# Minibinder edits against a Nocardia DUF6301 protein

The target was a DUF6301 family protein from Nocardia.

Target sequence: MRGDFDRAAEIVRLAADFDWTWSRDDLDRFCAVAHWTVTESRPRWASVTTDLDIENRQSHVHLDADSLLKYIDFGVTDRLSEEEAQSSELPAVWFRSLADRLLAELGLPNRRRETELRWDLPAVVIVARRASRDNYVAMTSPRYRAEQDRIDEDLANRPDEQW

Starting minibinder: KIKKKRLKEILQYEYNRAIEEISSSHGEMEDFMDSIEDKIEKSKDRDEVEKYLKKEAKKVNKSNMESSEKEAFKEIIKYIIKLIKKS

Predicted complex (target, then binder):
Amino acid sequence: MRGDFDRAAEIVRLAADFDWTWSRDDLDRFCAVAHWTVTESRPRWASVTTDLDIENRQSHVHLDADSLLKYIDFGVTDRLSEEEAQSSELPAVWFRSLADRLLAELGLPNRRRETELRWDLPAVVIVARRASRDNYVAMTSPRYRAEQDRIDEDLANRPDEQW
Amino acid sequence: KIKKKRLKEILQYEYNRAIEEISSSHGEMEDFMDSIEDKIEKSKDRDEVEKYLKKEAKKVNKSNMESSEKEAFKEIIKYIIKLIKKS
């Protein structure tokens, strides 16, 4: 059970420097730079195998109805079973290491929460997250992130409509 | 009466919360989400959407998704049905 925080930081640096257009073409272009392999590709999603030195080498790609990329996420750590996750501190221990490494690479985040770090870079929003069973990073379209932020804010400010 | 655009926004929001917690985004879940959004857009009334959601909940039960994924998606479906009936 381990994480590959050094490779995660390298990927994040590649993403920060990548010439994103957030079209579907970016998928193959980014995978070529990262040395990742697309294993399945559908209109609204794709599956990718990463090169991180872990057993959980999964990355998932999310597209909208217009074939624009919403985000690409990838696992940074091995993935606990559902049973192990109920009582394990490993995701939290891992997240401290991921946070330290990404802070060294990107500097101060725009948003820091117990389970989330976020950097709003010019061409990509980087989100690192502690989930119940692992840690992962999402390379997120700024346009998509802004739309989700608007929805989040709207739902928080309209309790009657949050039904 | 809840508008289609609003219902789709709520659906997407609840889905995002669920996958952020379980860190799973299997193609089956994305396909279910796409199908539900399309059905909401093309349906004439709320009863049509509700019937579809109940049908999809049964498909989720029989799918190969992980237990946590099935439970999360079924809770989302229940919530969306509640919103449709409340409005």

Every structure and outcome here was computed, and none was confirmed by experiment.

## The loops facing target Arg79 and Arg133

The first design combined Asn16Leu, Ser23Trp and Glu66Trp, and predicted affinity decreased sharply. The original side chains had all made polar contacts with the target: Asn16 hydrogen-bonded to Tyr144 and Gln148, Ser23 to Arg79 and Asp134, and Glu66 formed salt bridges with Arg79 and Arg133. With hydrophobic replacements, the binder could not be placed reliably, so the loss could not be traced to one edit. The starting design remained the current lead.

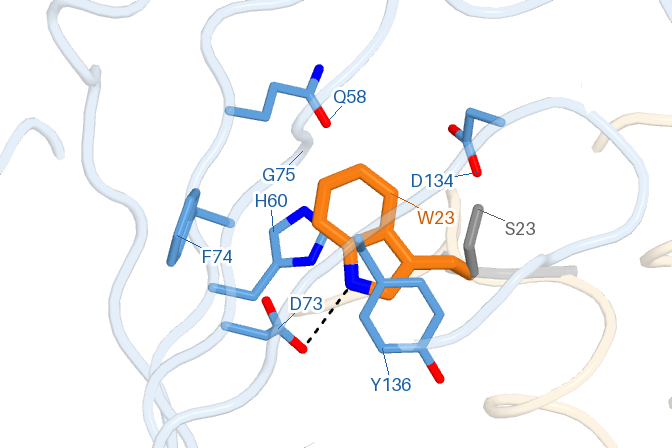
Ser23Trp near target His60, Asp73, Asp134 and Tyr136, with the old side chain gray, the new one orange and target residues blue. Only one of the repeated predictions is pictured each time, with dashes for its possible hydrogen bonds; the text follows the consensus of the predictions, so the two can differ.

Ser24Pro with Ser68Asp came out ahead in the prediction. Binder residue 68 kept its backbone hydrogen bond to target Glu82 and, as aspartate, gained salt bridges with the target's Arg79 and Arg133. These plausibly outweighed the nearby negative charge of Glu82. The proline only grazed the target but may have stiffened its loop, so either edit could have contributed. Both entered the current lead.

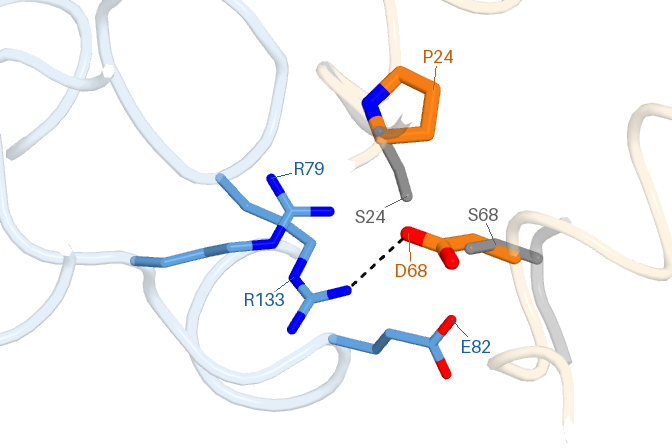
Ser68Asp and Ser24Pro with target Arg79, Glu82 and Arg133.

## The ends of the two chains

Ile2Leu with Leu83Ala left predicted affinity about the same, and neither was kept. Binder Ile2 had made backbone hydrogen bonds to target Glu161 and Trp163 and rested against the tryptophan, while binder Leu83 had brushed target Asp160. Neither replacement held a steady contact, suggesting that these interactions with the target's tail were worth little.

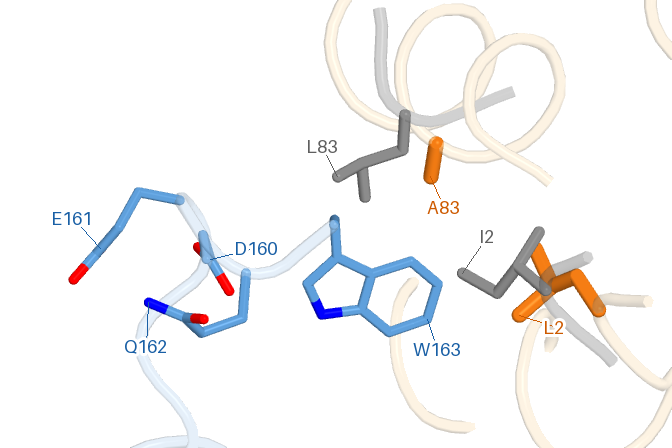
Ile2Leu and Leu83Ala beside target Asp160, Glu161, Gln162 and Trp163.

## The target's sheet and neighboring helix

Glu30Tyr with Glu66Asn was computed to be unfavorable and was dropped. In the binder's second helix, Tyr30 preserved the glutamate's packing against target Trp45 and His62, and even its hydrogen bond to the histidine. Neutral Asn66, however, lost the salt bridges to target Arg79 and Arg133. That made it the likelier cause, although the tyrosine was not tested alone.

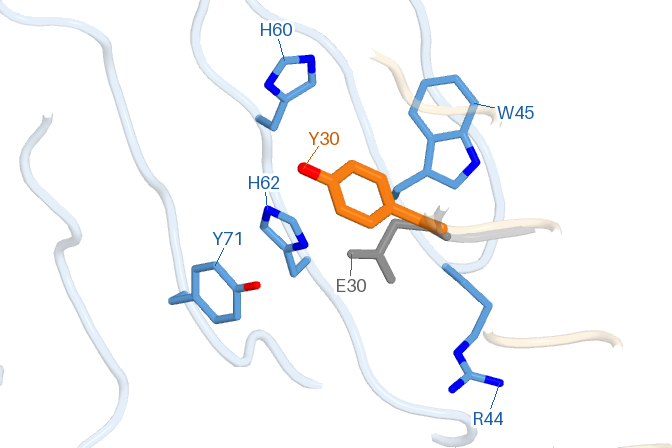
Glu30Tyr among target Arg44, Trp45, His60, His62 and Tyr71.

Asn16Tyr, on its own, fell behind the current lead in the prediction. From the binder's first helix, the asparagine had hydrogen-bonded to target Gln148, whereas the tyrosine made only glancing contact with target Tyr144. The larger ring apparently found no packing to repay the loss of a well-placed amide.

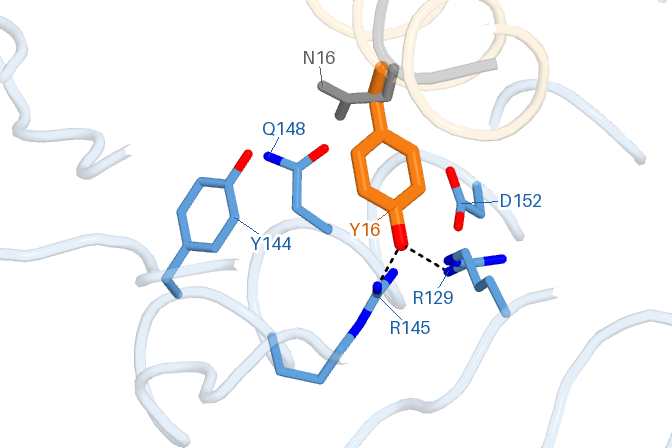
Asn16Tyr near target Arg129, Tyr144, Gln148 and Asp152.

## Around the target's arginine pair

Predicted affinity was essentially unchanged by Ile2Leu, Ser25Glu and the reversion Asp68Ser, so the current lead stood. Binder Ser68 gave up the salt bridges to target Arg79 and Arg133. Meanwhile binder Glu25, replacing a serine that had leaned on target His60, formed its own salt bridge with Arg79 and a backbone hydrogen bond to His60. Binder Leu2 still touched target Trp163. One acid may have compensated for the other.

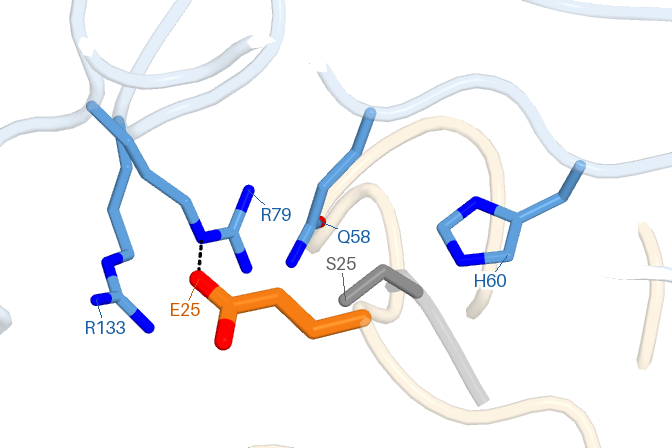
Ser25Glu with target Gln58, His60, Arg79 and Arg133.

Lys1Leu, Ser25Gln and Asp31Phe together were computed to be neutral and were not retained. Binder Gln25 lay against target Arg79 and made a backbone hydrogen bond to target His60. Binder Leu1 lost the lysine's contacts with target Gln162 and Trp163, and binder Phe31 exchanged a hydrogen bond to target Trp45 for a faint contact with Arg42. Either these changes canceled or none mattered much.

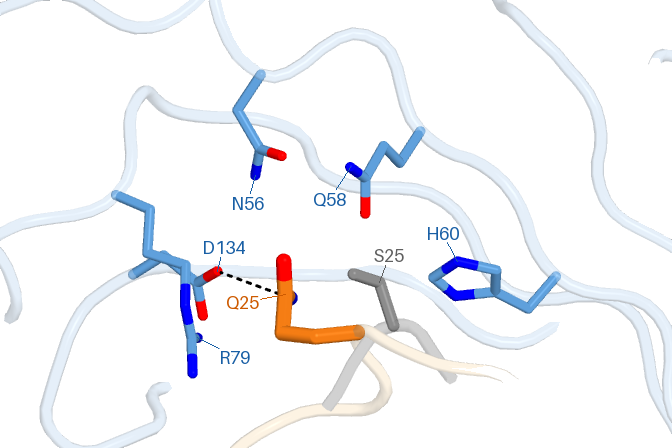
Ser25Gln near target Asn56, Gln58, His60, Arg79 and Asp134.

With Glu66Val alone, predicted affinity decreased. The short, uncharged valine scarcely reached target Arg133 and could not replace the glutamate's salt bridges to it and to Arg79. Together with the tryptophan and asparagine designs, this suggested that the binder loop needed its negative charge here. The current lead kept Glu66.

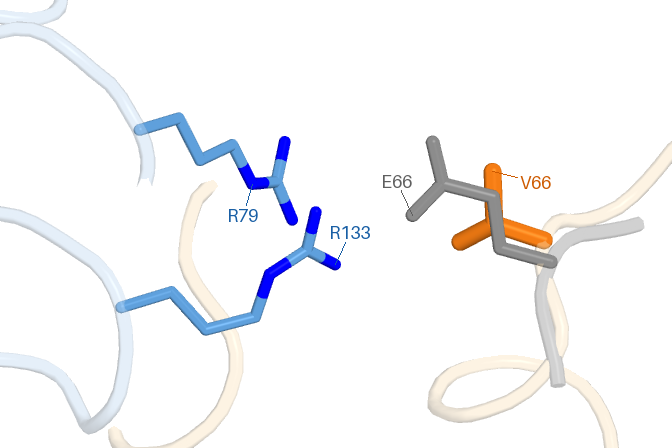
Glu66Val facing target Arg79 and Arg133.

## Charged contacts across the interface

A design carrying Glu9Lys, Pro24Ala and Leu83Gly came out behind in the prediction. Binder Lys9 still lay against target Ile151 and removed a repulsion with Asp154, but it lost the salt bridge to target Arg150. Binder Ala24 and Gly83 hardly engaged the target, and binder Glu66 lost its pairing with target Arg79. A more flexible loop or a glycine-weakened helix could have mattered as much as the charge reversal. All three edits were discarded.

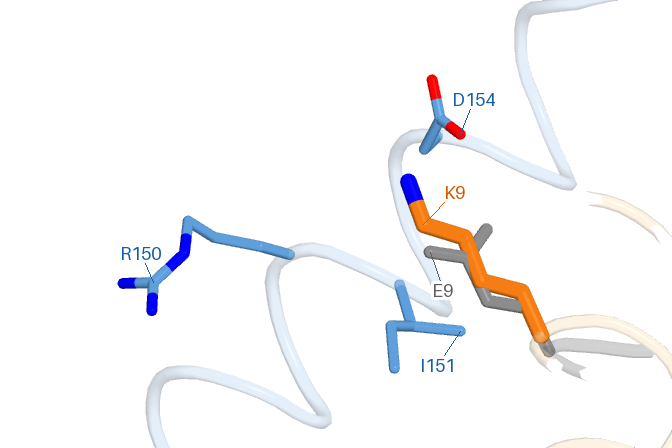
Glu9Lys beside target Arg150, Ile151 and Asp154.

Arg6His with Asp68Phe was computed to be unfavorable, leaving the current lead in place. Binder His6 hydrogen-bonded to target Arg158 but lost the arginine's salt bridge to Asp154 and its packing on Leu155. Binder Phe68 lay against target Glu82 and Arg133, without the aspartate's salt bridges. Both edits removed complementary charges, and their effects could not be separated.

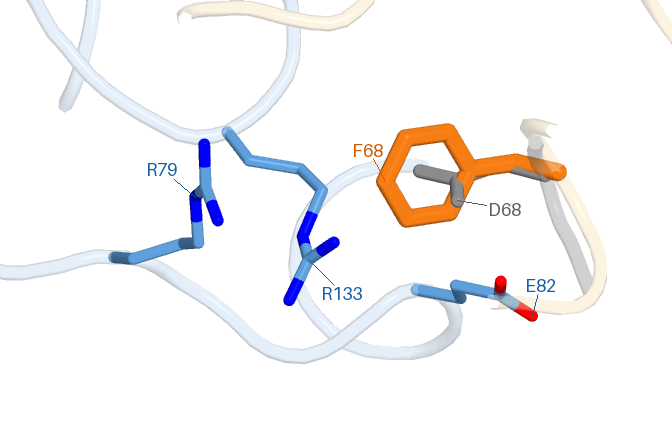
Asp68Phe with target Arg79, Glu82 and Arg133.

Predicted affinity also decreased for Lys4Ser, Glu20Ile and Ser23Ile, which were set aside. The binder's new isoleucines preserved packing, Ile20 on target Arg129 and Ile23 on target Tyr136. Gone were the salt bridge to Arg129 and the hydrogen bonds to the target's Asp134 and Arg79, while binder Ser4 no longer reached target Trp163. This polar stretch seemed to need more than hydrophobic contact.

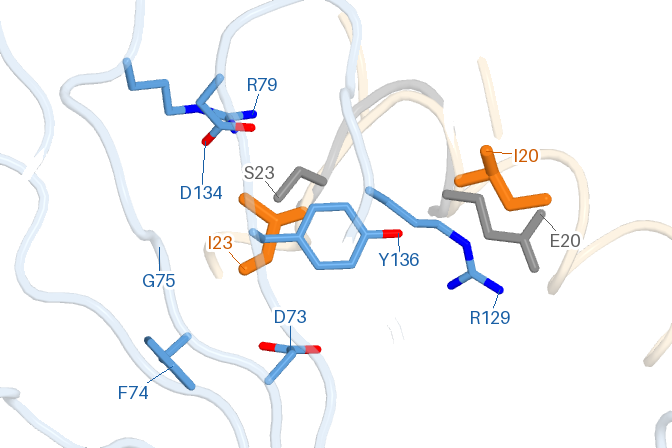
Ser23Ile and Glu20Ile near target Arg79, Arg129, Asp134 and Tyr136.

## Packing around target Leu155, Trp45 and Trp163

Ile10Val came out level with the current lead in the prediction and was not adopted. Shortening this binder side chain by one carbon reduced its packing on target Leu155 to a light touch. That contact evidently had some slack.

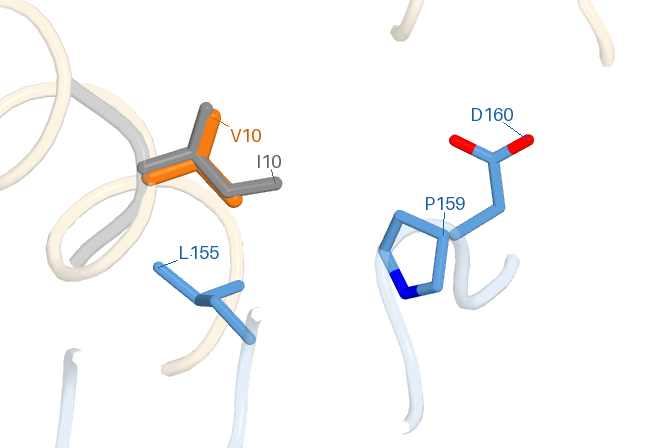
Ile10Val beside target Leu155, Pro159 and Asp160.

For Ile2Leu, Glu30Ile and Arg46Tyr together, predicted affinity increased, and all three joined the current lead. Binder Ile30 lost the glutamate's hydrogen bond to target His62 but packed against the target's Arg44, Trp45 and His62, a largely aromatic surface suited to a nonpolar side chain. Binder Leu2 kept packing on target Trp163 without the earlier backbone hydrogen bonds, while binder Tyr46 had no consistent contact where the arginine had touched Trp163. Ile30 offered the most plausible explanation, though no design isolated it.

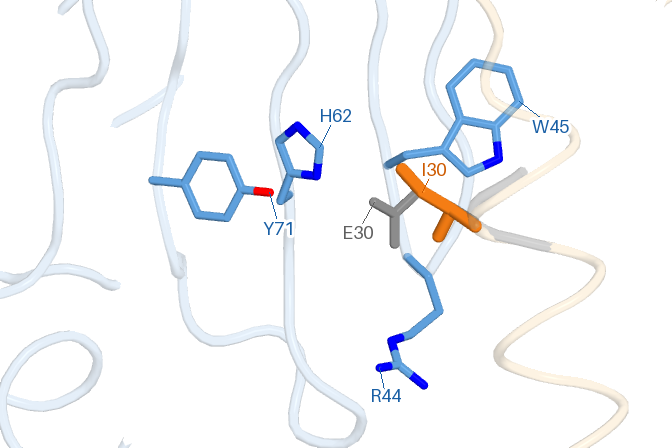
Glu30Ile against target Arg44, Trp45, His62 and Tyr71.

Glu9Asp was computed to be favorable and was carried into the current lead. The residue's own contacts did not explain this: like the glutamate, the aspartate rested on target Ile151 near the like-charged Asp154. Elsewhere, target Trp163 left binder Leu2 and settled against binder Arg6, Leu7 and Ile10. The benefit may therefore have come indirectly, through better seating of the target's tail.

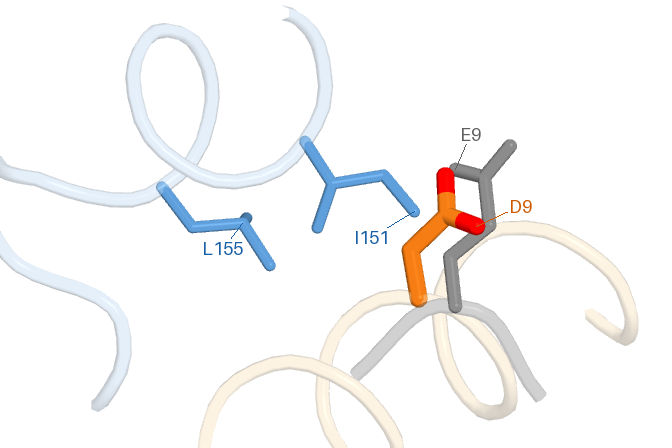
Glu9Asp with target Ile151 and Leu155.

## The first helix and the surface around target Arg129

Arg6Leu, Glu20Lys and Asp31Glu came out far behind in the prediction and were rejected. Binder Leu6 still touched target Trp163 but lost the arginine's hydrogen bond to that residue's backbone and its salt bridge to target Asp154. Binder Lys20 turned an attraction to target Arg129 into a repulsion. Binder Glu31 kept the hydrogen bond to target Trp45 and added both packing there and a salt bridge to target Arg42, apparently too little to compensate.

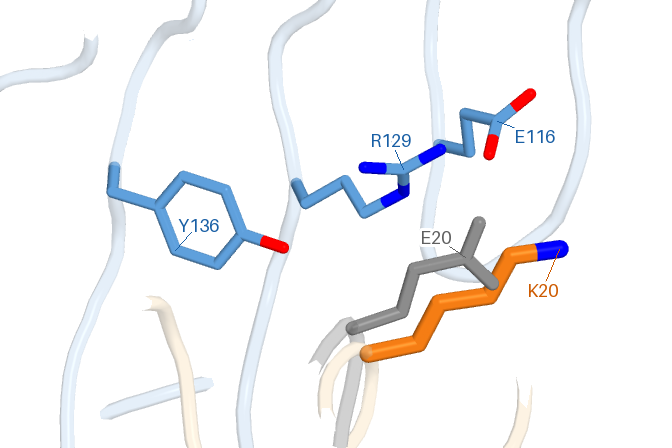
Glu20Lys near target Glu116, Arg129 and Tyr136.

Glu21Asp made no appreciable difference to predicted affinity, and the current lead kept its glutamate. Both binder residues held target Ser132 through backbone hydrogen bonds, which may explain why side-chain length mattered little. The aspartate's additional hydrogen bond to Ser132 brought no evident gain.

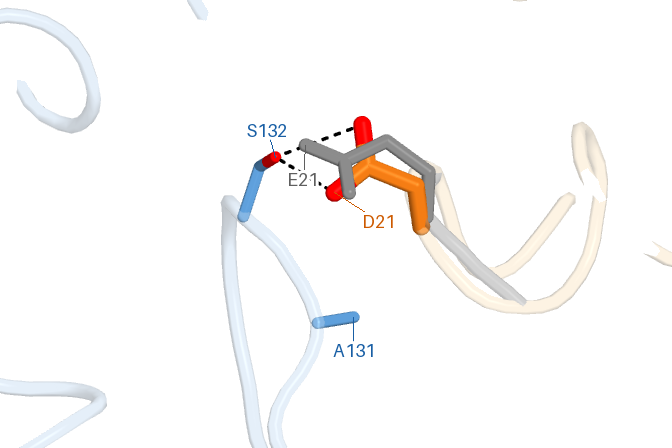
Glu21Asp beside target Ala131 and Ser132.

Glu20Lys with Asp31Glu was computed to be unfavorable and was not kept. Binder Glu31 again gained contacts with target Arg42 and Trp45, while binder Lys20 again faced the positive charge of target Arg129, making the lysine the likelier liability. The loss was smaller than when Arg6Leu accompanied the same pair, which pointed to a contribution from binder Arg6 itself.

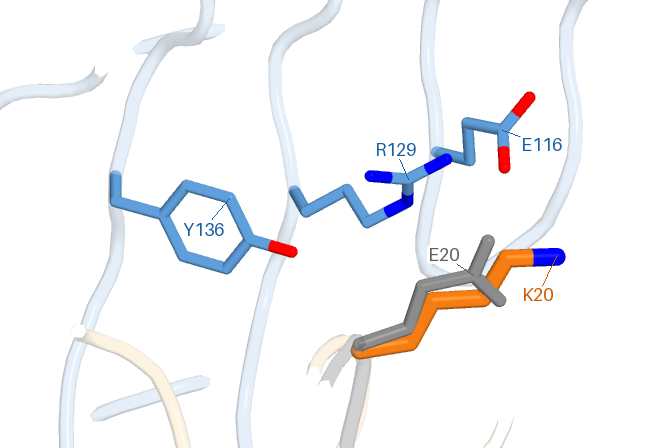
Glu20Lys with target Glu116, Arg129 and Tyr136.

Ile19Ala was neutral in the prediction and did not displace the current lead. Binder Ile19 had only skimmed target Tyr71 and Tyr136, and the alanine still brushed Tyr136, so little packing was at stake. Binder Ser23 also lost its hydrogen bond to target Asp134, without an evident penalty.

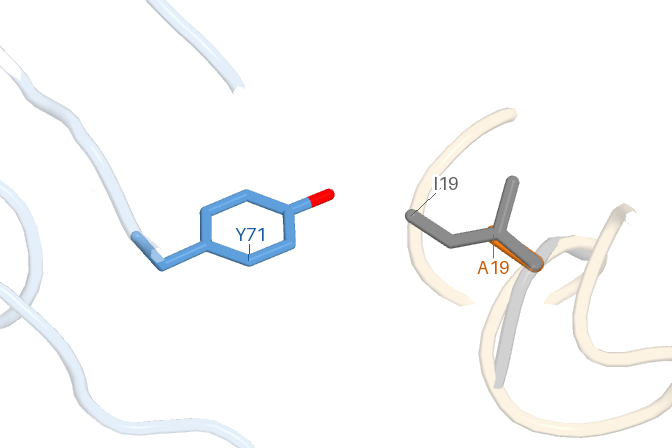
Ile19Ala near target Tyr71.

## The resulting complex

The best design overall carried Ile2Leu, Glu9Asp, Ser24Pro, Glu30Ile, Arg46Tyr and Ser68Asp. It came out far ahead of the starting design in the prediction, with a confidently modeled interface.

Final sequence: KLKKKRLKDILQYEYNRAIEEISPSHGEMIDFMDSIEDKIEKSKDYDEVEKYLKKEAKKVNKSNMESDEKEAFKEIIKYIIKLIKKS

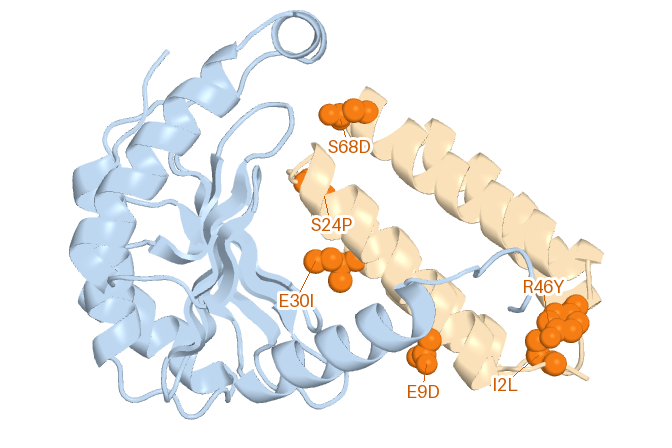
The whole final complex, with the target pale blue, the binder pale orange and side chains that differ from the start as orange spheres.

## What this target wants from a binder

The predictions favored acidic side chains facing the target's arginines. The clearest case was binder Glu66, near target Arg79 and Arg133. Binder Asp68 served the same patch, though it could be traded for serine in a design with an acid at binder position 25. Binder Glu20 paired with target Arg129, and designs replacing it with isoleucine or lysine fell behind, always alongside other edits.

Along the binder's first helix, the predictions favored Arg6 opposite target Asp154, aspartate over glutamate at position 9, and a compact hydrogen-bonding residue, Asn16, opposite target Gln148. In the following loop, small, polar Ser23 appeared preferable to bulky hydrophobic residues, although it was never changed alone.

Nonpolar side chains seemed best placed where the target offered rings or aliphatic surface: binder Ile30 on target Trp45 and His62, and binder Leu7 and Ile10 around target Trp163. Binder positions 10, 19 and 21 each tolerated a shorter side chain. Above all, the predictions argued against trading salt bridges or well-placed side-chain hydrogen bonds for hydrophobic bulk on the target's polar patches, and against pointing a positive charge at its arginines.